A helical surface that mixes greasy and charged side chains poses a double problem: a binder must cover the nonpolar patches without stranding the charges beside them. The site considered here lies on a DUF1104 domain-containing protein from Sulfurimonas, and the binder is a nanobody, numbered sequentially along its chain. All structures and effects on binding are computational judgments, not measurements.

Target sequence: MKKITFAIIMTFTFTGSIYANECLESLNKYNEYSDLSKDATDNKIKLKHESASMDYLKKVSIYCDHLKEEEREDIEQVLEDYKKK

Starting nanobody: QVQLQESGGGLVQAGGSLRLSCAASGSIASIPFMGWYRQAPGKQRELVAHSSSDGTTNYADSVKGRFTISRDNAKNTVYLQMNSLKPEDTAVYYCNALRLASVLRVDDYWGQGTQVTVSS

Computed backbone of the complex, before any changes:
């Protein structure tokens, strides 16, 4: 997931709607903070990262559930192509 | 898909205790965020506590040290133990489950709510 952060964001910034860009950014941030929370050893830092990951997951719901079908298909295709590499 | 049913609310005097239950219609073991929100009359819904699937718990400052969230994966149930209740805790309490269900789909499930009223 983190490997595709920059490339996918740049792609959808130029071709996707604001919702498509925010959907992908929120998904990347959710995964980033989820990983940071799991790796944290300080409880205060862990709680901060966990809260951030939860907030971004709610943003994924907001932005990704309202994508047009074309936008959803585009994002899914990019993710599928990335996994084949 | 997952249905949430709250129970355990009621009327209690200040200083008392209540235990809320949230029974899920499916497995909660892999649901990353389950938690409790509350909404008092004329106020916005606010987070009370949440439990992550890895065992991490987080609490609103106003309830730290008094409330405890826990999961029982075998019973697919989340609990909120509320001790030292205050009139300010009076609200409808809602159970919530939040997860990434597929590539781009998020499940954000809510129960119907259970009333907690703290008198005195």
């Amino acid at each position: 997931m983190k490997k595709i952060t920059f490339a996918i964001i740049m792609t959808f910034t130029f071709t996707g709607s604001i919702y498509a860009n925010e959907c992908l950014e929120s998904l990347n941030k959710y995964n980033e903070y989820s990983d940071l929370s799991k790796d944290a050893t300080d409880n205060k830092i862990k709680l901060k990262h966990e809260s951030a990951s939860m907030d971004y997951l709610k943003k994924v719901s907001i932005y990704c559930d309202h994508l047009k079908e074309e936008e959803r298909e585009d994002i899914e295709q990019v993710l599928e192509d990335y996994k084949k590499k | 898909q997952v249905q949430l049913q709250e129970s355990g609310g009621g009327l209690v005097q200040a200083g008392g205790s209540l235990r809320l239950s949230c029974a899920a219609s499916g497995s909660i073991a892999s649901i990353p965020f389950m938690g409790w929100y509350r909404q008092a009359p004329g106020k916005q819904r606010e987070l009370v506590a949440h439990s992550s699937s890895d065992g991490t718990t987080n609490y609103a400052d106003s309830v730290k040290g008094r409330f405890t969230i826990s999961r029982d994966n075998a019973k697919n149930t989340v609990y909120l133990q509320m001790n030292s209740l205050k009139p300010e805790d009076t609200a409808v309490y809602y159970c919530n489950a939040l997860r990434l269900a597929s590539v781009l789909r998020v499940d954000d499930y809510w129960g119907q709510g259970t009333q907690v009223t703290v008198s005195s």

At the outset, the binder's CDR2 loop lies by the target's K46, L47 and E50. F33 in CDR1 covers the target's M54 and L57, while CDR3 stretches from L57 and K58 toward R72 and E76.

## Step 1: positions 52 and 98

With S to N at position 52 and L to W at position 98, predicted affinity declines. The binder's S52 had hydrogen-bonded to the target's E50, and L98 had rested against its L57 and K58. The variant cannot be placed reliably. Tryptophan may be too bulky, but either change could be responsible.

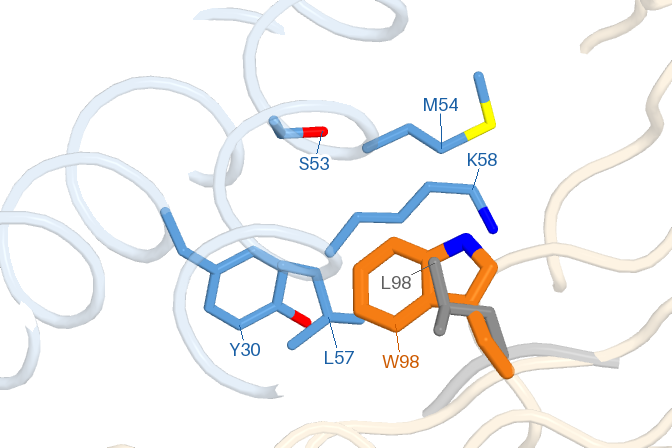
L to W at position 98, overlaid on the earlier pose near target L57 and K58, with the old side chain gray, the new orange and target residues blue. The close-ups each come from a single predicted structure, whose polar contacts are dashed; a bond that most other predictions lack is treated as absent in the text.

## Step 2: position 98

With L to P at position 98, the modelled hold on the target loosens. Again no dependable arrangement emerges. Proline lacks leucine's reach toward the target's L57 and K58 and constrains the backbone, and either could matter.

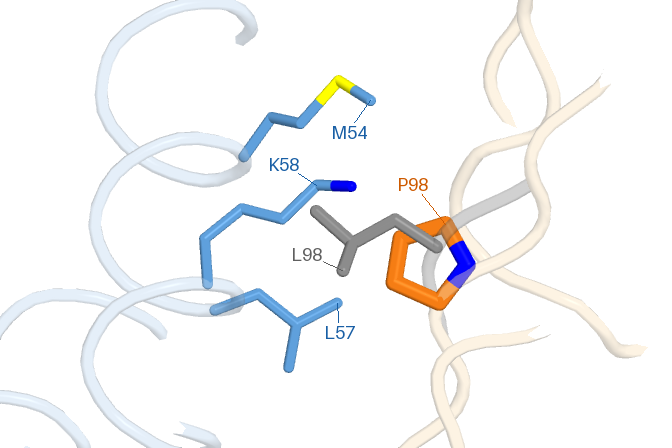
L to P at position 98, beside target M54, L57 and K58.

## Step 3: positions 98 and 104

Changing L to G at position 98 and L to F at position 104 gives weaker predicted binding than the working design, still the starting sequence. Glycine removes one nonpolar side chain, and phenylalanine enlarges another that lay against the target's C64, R72, I75 and E76. The resulting complex is too uncertain to interpret.

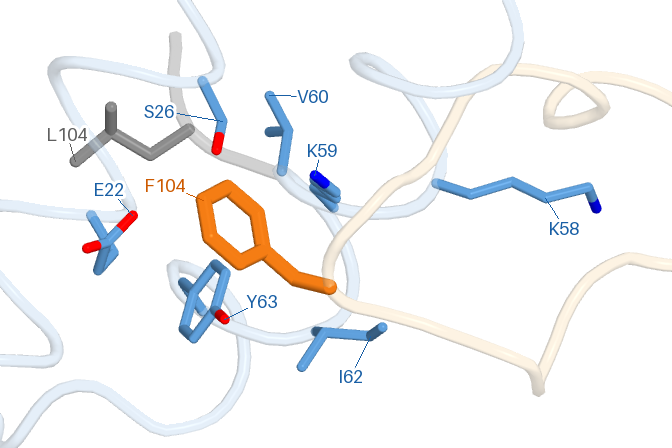
L to F at position 104, overlaid on the earlier pose, with target K58, V60, I62 and Y63.

## Step 4: position 56

For T to I at position 56, predicted affinity improves. Isoleucine keeps threonine's contacts with the target's L47 and E50 and adds K46, although the binder's D54 loses its salt bridge to that lysine. Lysine and glutamate have hydrocarbon stems, which plausibly favor a nonpolar neighbor. I56 enters the working design.

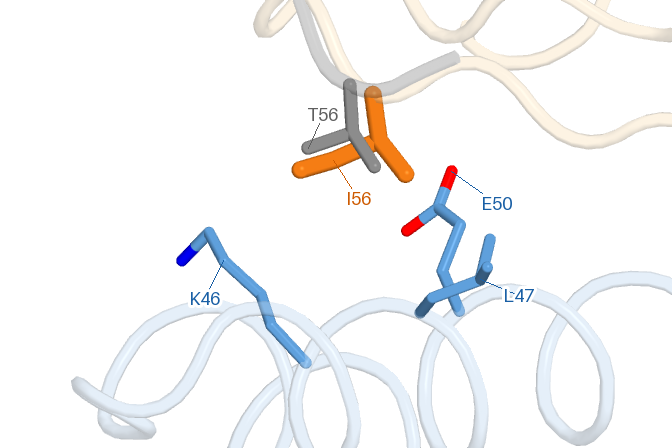
T to I at position 56, among target K46, L47 and E50.

## Step 5: positions 56 and 104

With I to L at position 56 and L to T at position 104, the computed hold tightens. L56 touches the target's K46 and L47 but leaves E50. T104 gives up the target's C64 and I75, meets L27, and hydrogen-bonds to R72 and E76. A small polar residue seems suited to these charged partners, though the changes are not tested separately. Both are kept.

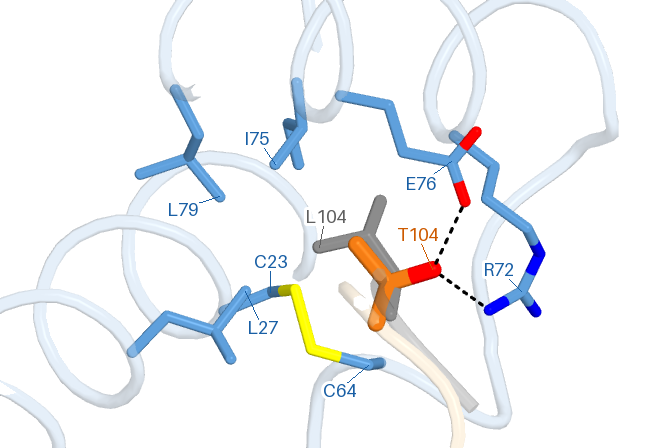
L to T at position 104, near target L27, R72, I75 and E76.

## Step 6: position 105

R to Y at position 105 is predicted to be roughly equivalent to the working design. Arginine had formed a salt bridge with the target's E69 while lying against the like-charged R72. Tyrosine keeps only the R72 contact, so lost attraction and relieved repulsion may cancel. R105 stays.

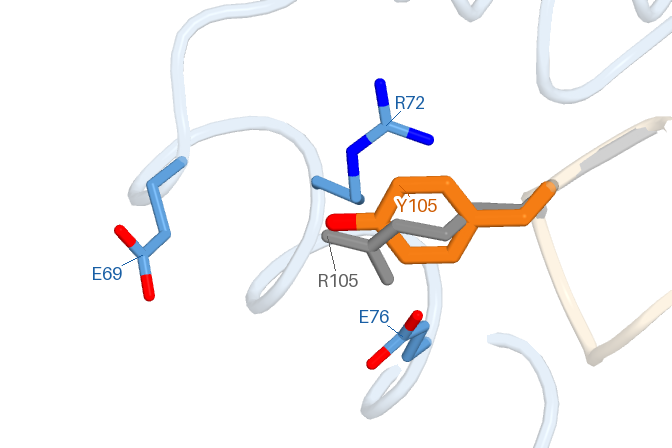
R to Y at position 105, with target E69, R72 and E76.

## Step 7: positions 33 and 52

For F to Y at position 33 with S to H at position 52, predicted affinity holds about steady. Y33 retains the target's M54 and L57 and adds hydrogen bonds to its S53 and the backbone of E50. H52 touches E50 but lacks serine's hydrogen bond. Gains and losses may balance, and neither change is adopted.

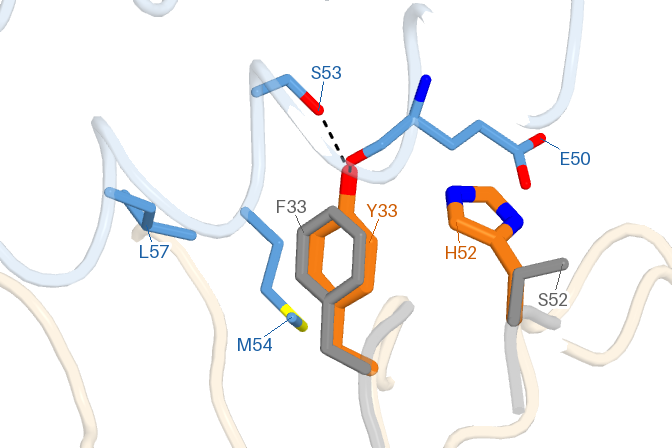
F to Y at position 33 and S to H at position 52, facing target E50, S53, M54 and L57.

## Step 8: positions 52 and 54

With S to A at position 52 and D to Q at position 54, the modelled hold loosens. Alanine cannot hydrogen-bond to the target's E50. D54, whose salt bridge to the target's K46 has returned in the working design, becomes a glutamine that only grazes K46 and E50. Losing both polar links probably outweighs removing the repulsion between D54 and E50.

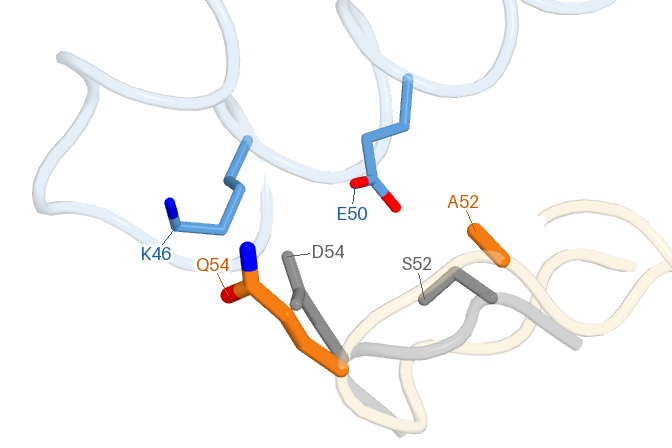
S to A at position 52 and D to Q at position 54, beside target K46 and E50.

## Step 9: positions 56 and 58

L to Q at position 56 with N to H at position 58 is computed to bind more weakly than the working design. H58 preserves asparagine's contact with the target's L47 and hydrogen bond to its S51, whereas Q56 trades L47 for E50. Reduced nonpolar character at 56 is a plausible cause, though not an isolated one.

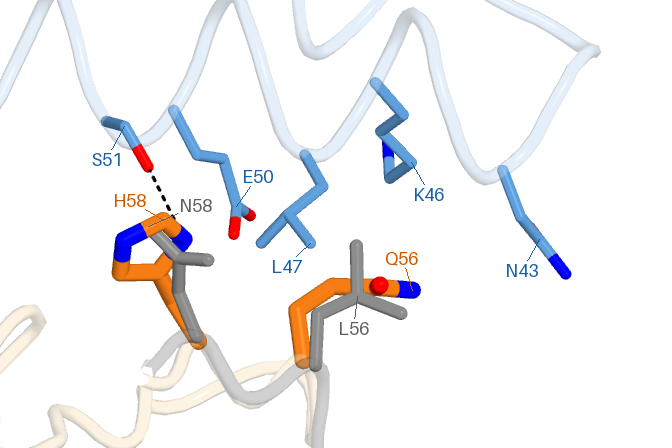
L to Q at position 56 and N to H at position 58, near target K46, L47, E50 and S51.

## Step 10: position 98

For L to V at position 98, predicted affinity declines sharply. Valine still touches the target's L57 and K58, while the binder's S52 loses its hydrogen bond to E50. The shorter side chain may seat the binder differently, but the contacts hardly account for so large a drop.

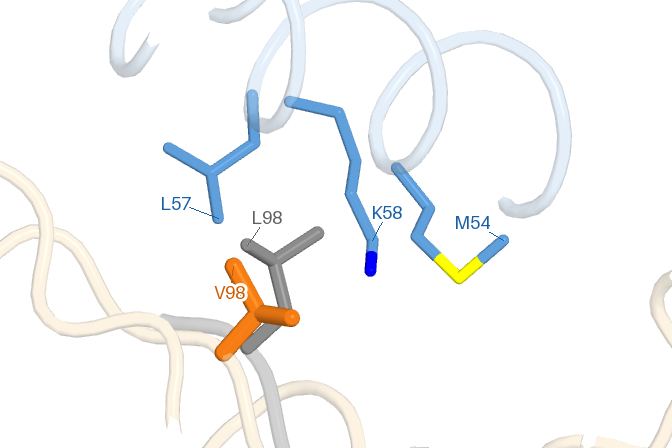
L to V at position 98, against target M54, L57 and K58.

## Step 11: position 106

With V to I at position 106, the computed hold loosens greatly. Both residues meet the target's L57, V60 and S61, so the contacts offer no explanation. The space may simply be too snug for another carbon.

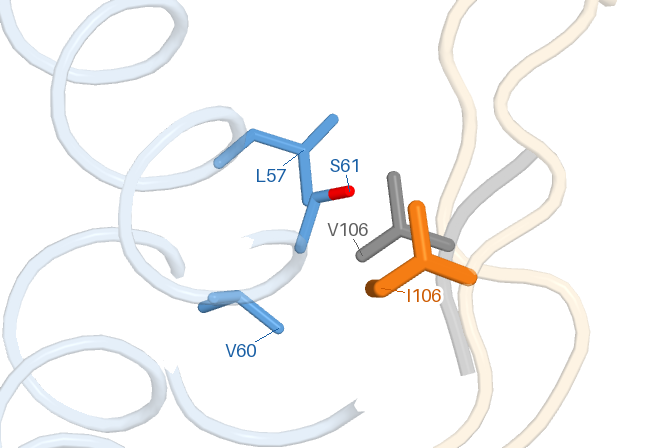
V to I at position 106, among target L57, V60 and S61.

## Step 12: position 100

L to F at position 100 gives stronger predicted binding than the working design. The ring meets the same target residues, Y30 and L57, and the surroundings adjust. The binder's P32 reaches L57, F33 reaches S53, and H50 hydrogen-bonds to E50 as S52 ceases to. D54 moves clear of E50, and V103 leaves the target's L79. The benefit may lie in this resettling, and F100 is carried forward.

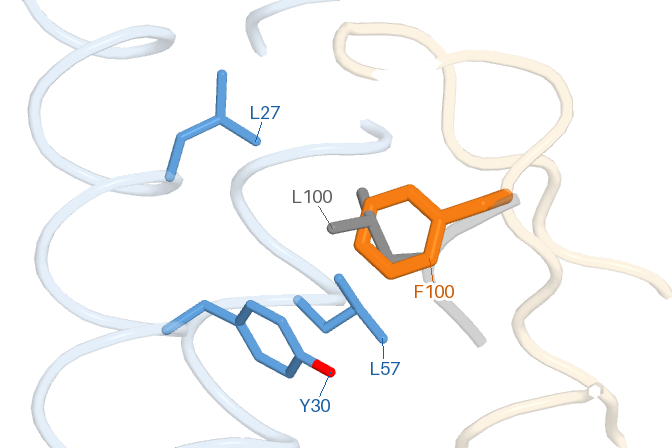
L to F at position 100, near target L27, Y30 and L57.

## Step 13: positions 56 and 104

For L to M at position 56 with T to R at position 104, predicted affinity falls steeply. No credible placement is found. Arginine would replace threonine's compact hydrogen bonding with a long, positive side chain beside the target's R72, although methionine may also contribute.

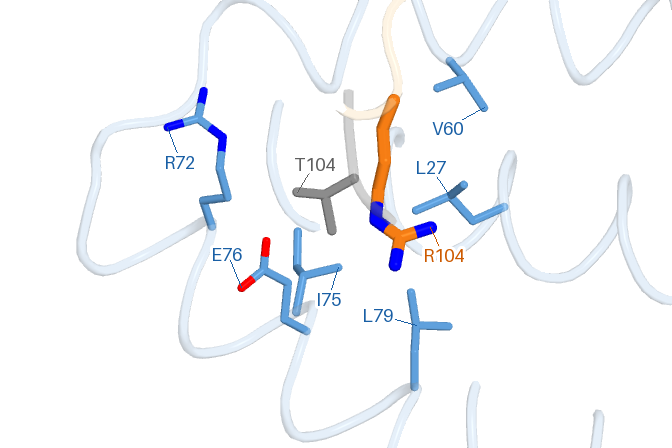
T to R at position 104, with target R72, I75 and E76.

## Step 14: positions 52 and 105

With S to K at position 52 and R to Y at position 105, the modelled hold is much looser. K52 lies against the target's E50 without a salt bridge, and Y105 shifts from its R72 to D65. The binder's H50 loses its E50 hydrogen bond and S51 contact, and P32 leaves L57. Since Y105 was tolerated in an earlier background, lysine is the likelier cause.

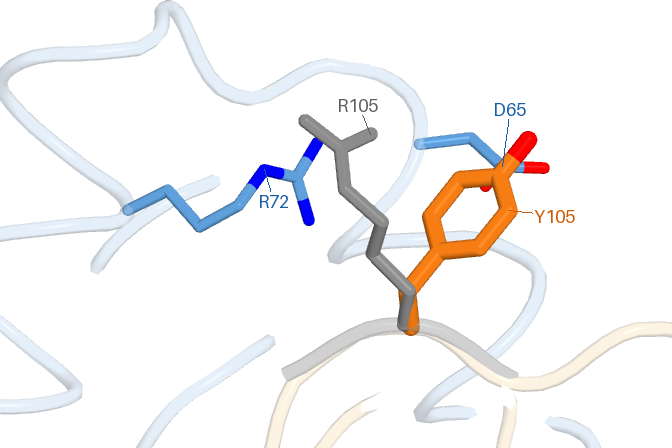
R to Y at position 105, with target D65 and R72.

## Step 15: position 100

F to V at position 100 is about equivalent to the working design in predicted binding. Valine keeps the target's L57 but loses Y30, and the binder's H50 makes less contact with E50. Touching Y30 thus appears dispensable, and size alone cannot explain phenylalanine's advantage over leucine. F100 remains.

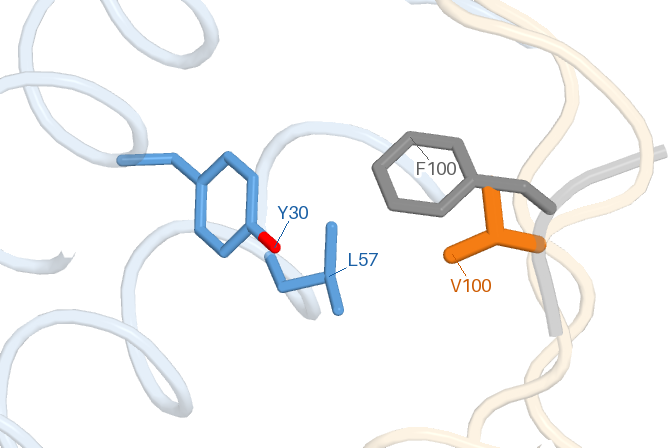
F to V at position 100, beside target Y30 and L57.

## Step 16: position 106

For V to L at position 106, predicted affinity drops markedly. Leucine touches the target's L57, V60 and S61 but loses the backbone hydrogen bond to S61. The binder's T104 gains I75, yet F33 parts from E50, S53 and L57. As with isoleucine, extra bulk seems poorly accommodated.

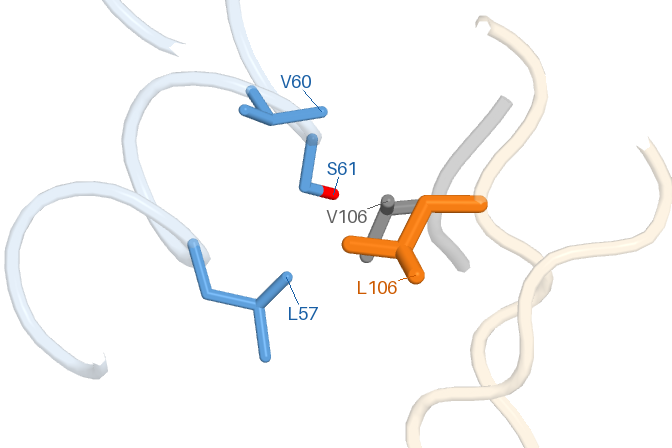
V to L at position 106, among target L57, V60 and S61.

## Step 17: positions 104 and 105

With T to Y at position 104 and R to P at position 105, the computed hold weakens severely. The binder's position becomes uncertain. A large ring and a rigid proline could each disturb the segment that hydrogen-bonded to the target's R72 and E76.

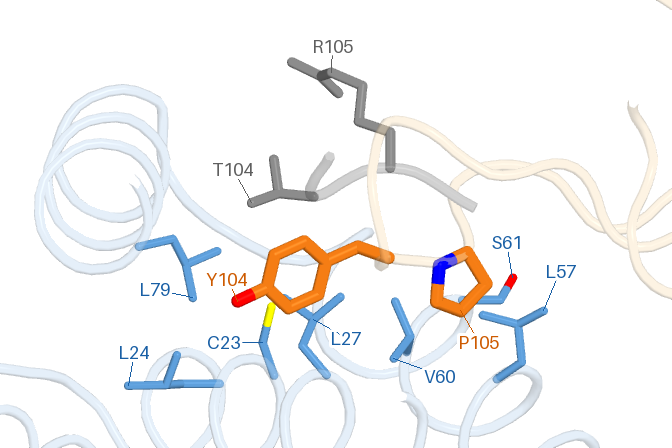
T to Y at position 104 and R to P at position 105, overlaid on the earlier pose, with target L27, V60 and L79.

## Step 18: positions 32 and 56

P to M at position 32 with L to I at position 56 gives stronger predicted binding than the working design. M32 touches the target's L57, as proline did, while I56 keeps K46 and E50 but releases L47. The binder's N58 gains a hydrogen bond to E50, and H50 leaves the target's S51. Flexible methionine may fit better, or the new bond may help, but the credit cannot be divided. Both changes are kept.

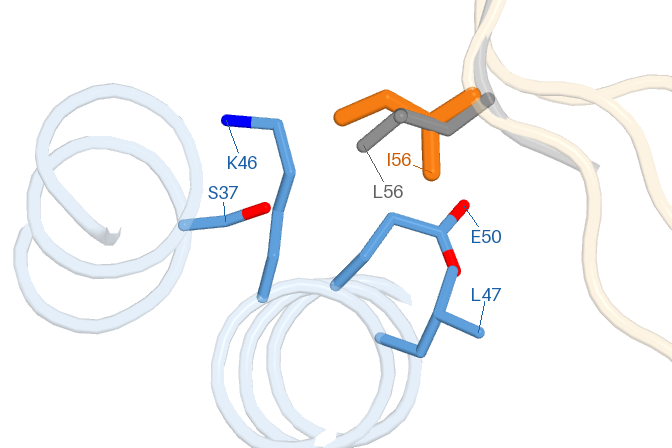
L to I at position 56, near target K46, L47 and E50.

## What the target asks of a binder

The best design overall carries M32, I56, F100 and T104. Its interface is modelled with confidence, and its predicted binding is far stronger than that of the starting nanobody.

Final nanobody: QVQLQESGGGLVQAGGSLRLSCAASGSIASIMFMGWYRQAPGKQRELVAHSSSDGITNYADSVKGRFTISRDNAKNTVYLQMNSLKPEDTAVYYCNALRFASVTRVDDYWGQGTQVTVSS

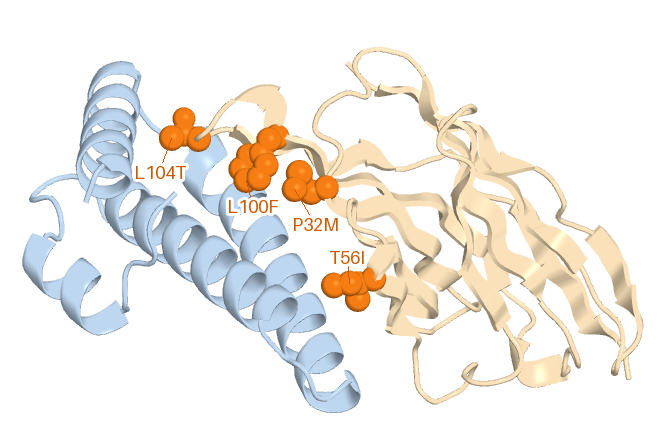
The final complex, with the target pale blue, the binder pale orange and the side chains that differ from the start as orange spheres.

The predictions favor a nonpolar cluster around the target's L57, supplied by the binder's M32, F33, L98, F100 and V106. Fit appears strictest at 98, where leucine outperforms proline and valine, and at 106, where valine outperforms isoleucine and leucine. Position 100 accepts phenylalanine or valine.

On one flank, the favored designs put isoleucine or leucine at 56 against the target's K46, with H50 and N58 hydrogen-bonding to its E50 in the final model. On the other, a small polar T104 bonds to the target's R72 and E76. The binder's D108 pairs with the target's K58 and R105 with E69, although the latter pairing appears optional.

The predictions argue against enlarging 106 or replacing L98. More tentatively, because these changes come only in pairs, they also disfavor bulky residues at 104, glutamine at 56, lysine at 52 and removing the polar links of S52 and D54 together.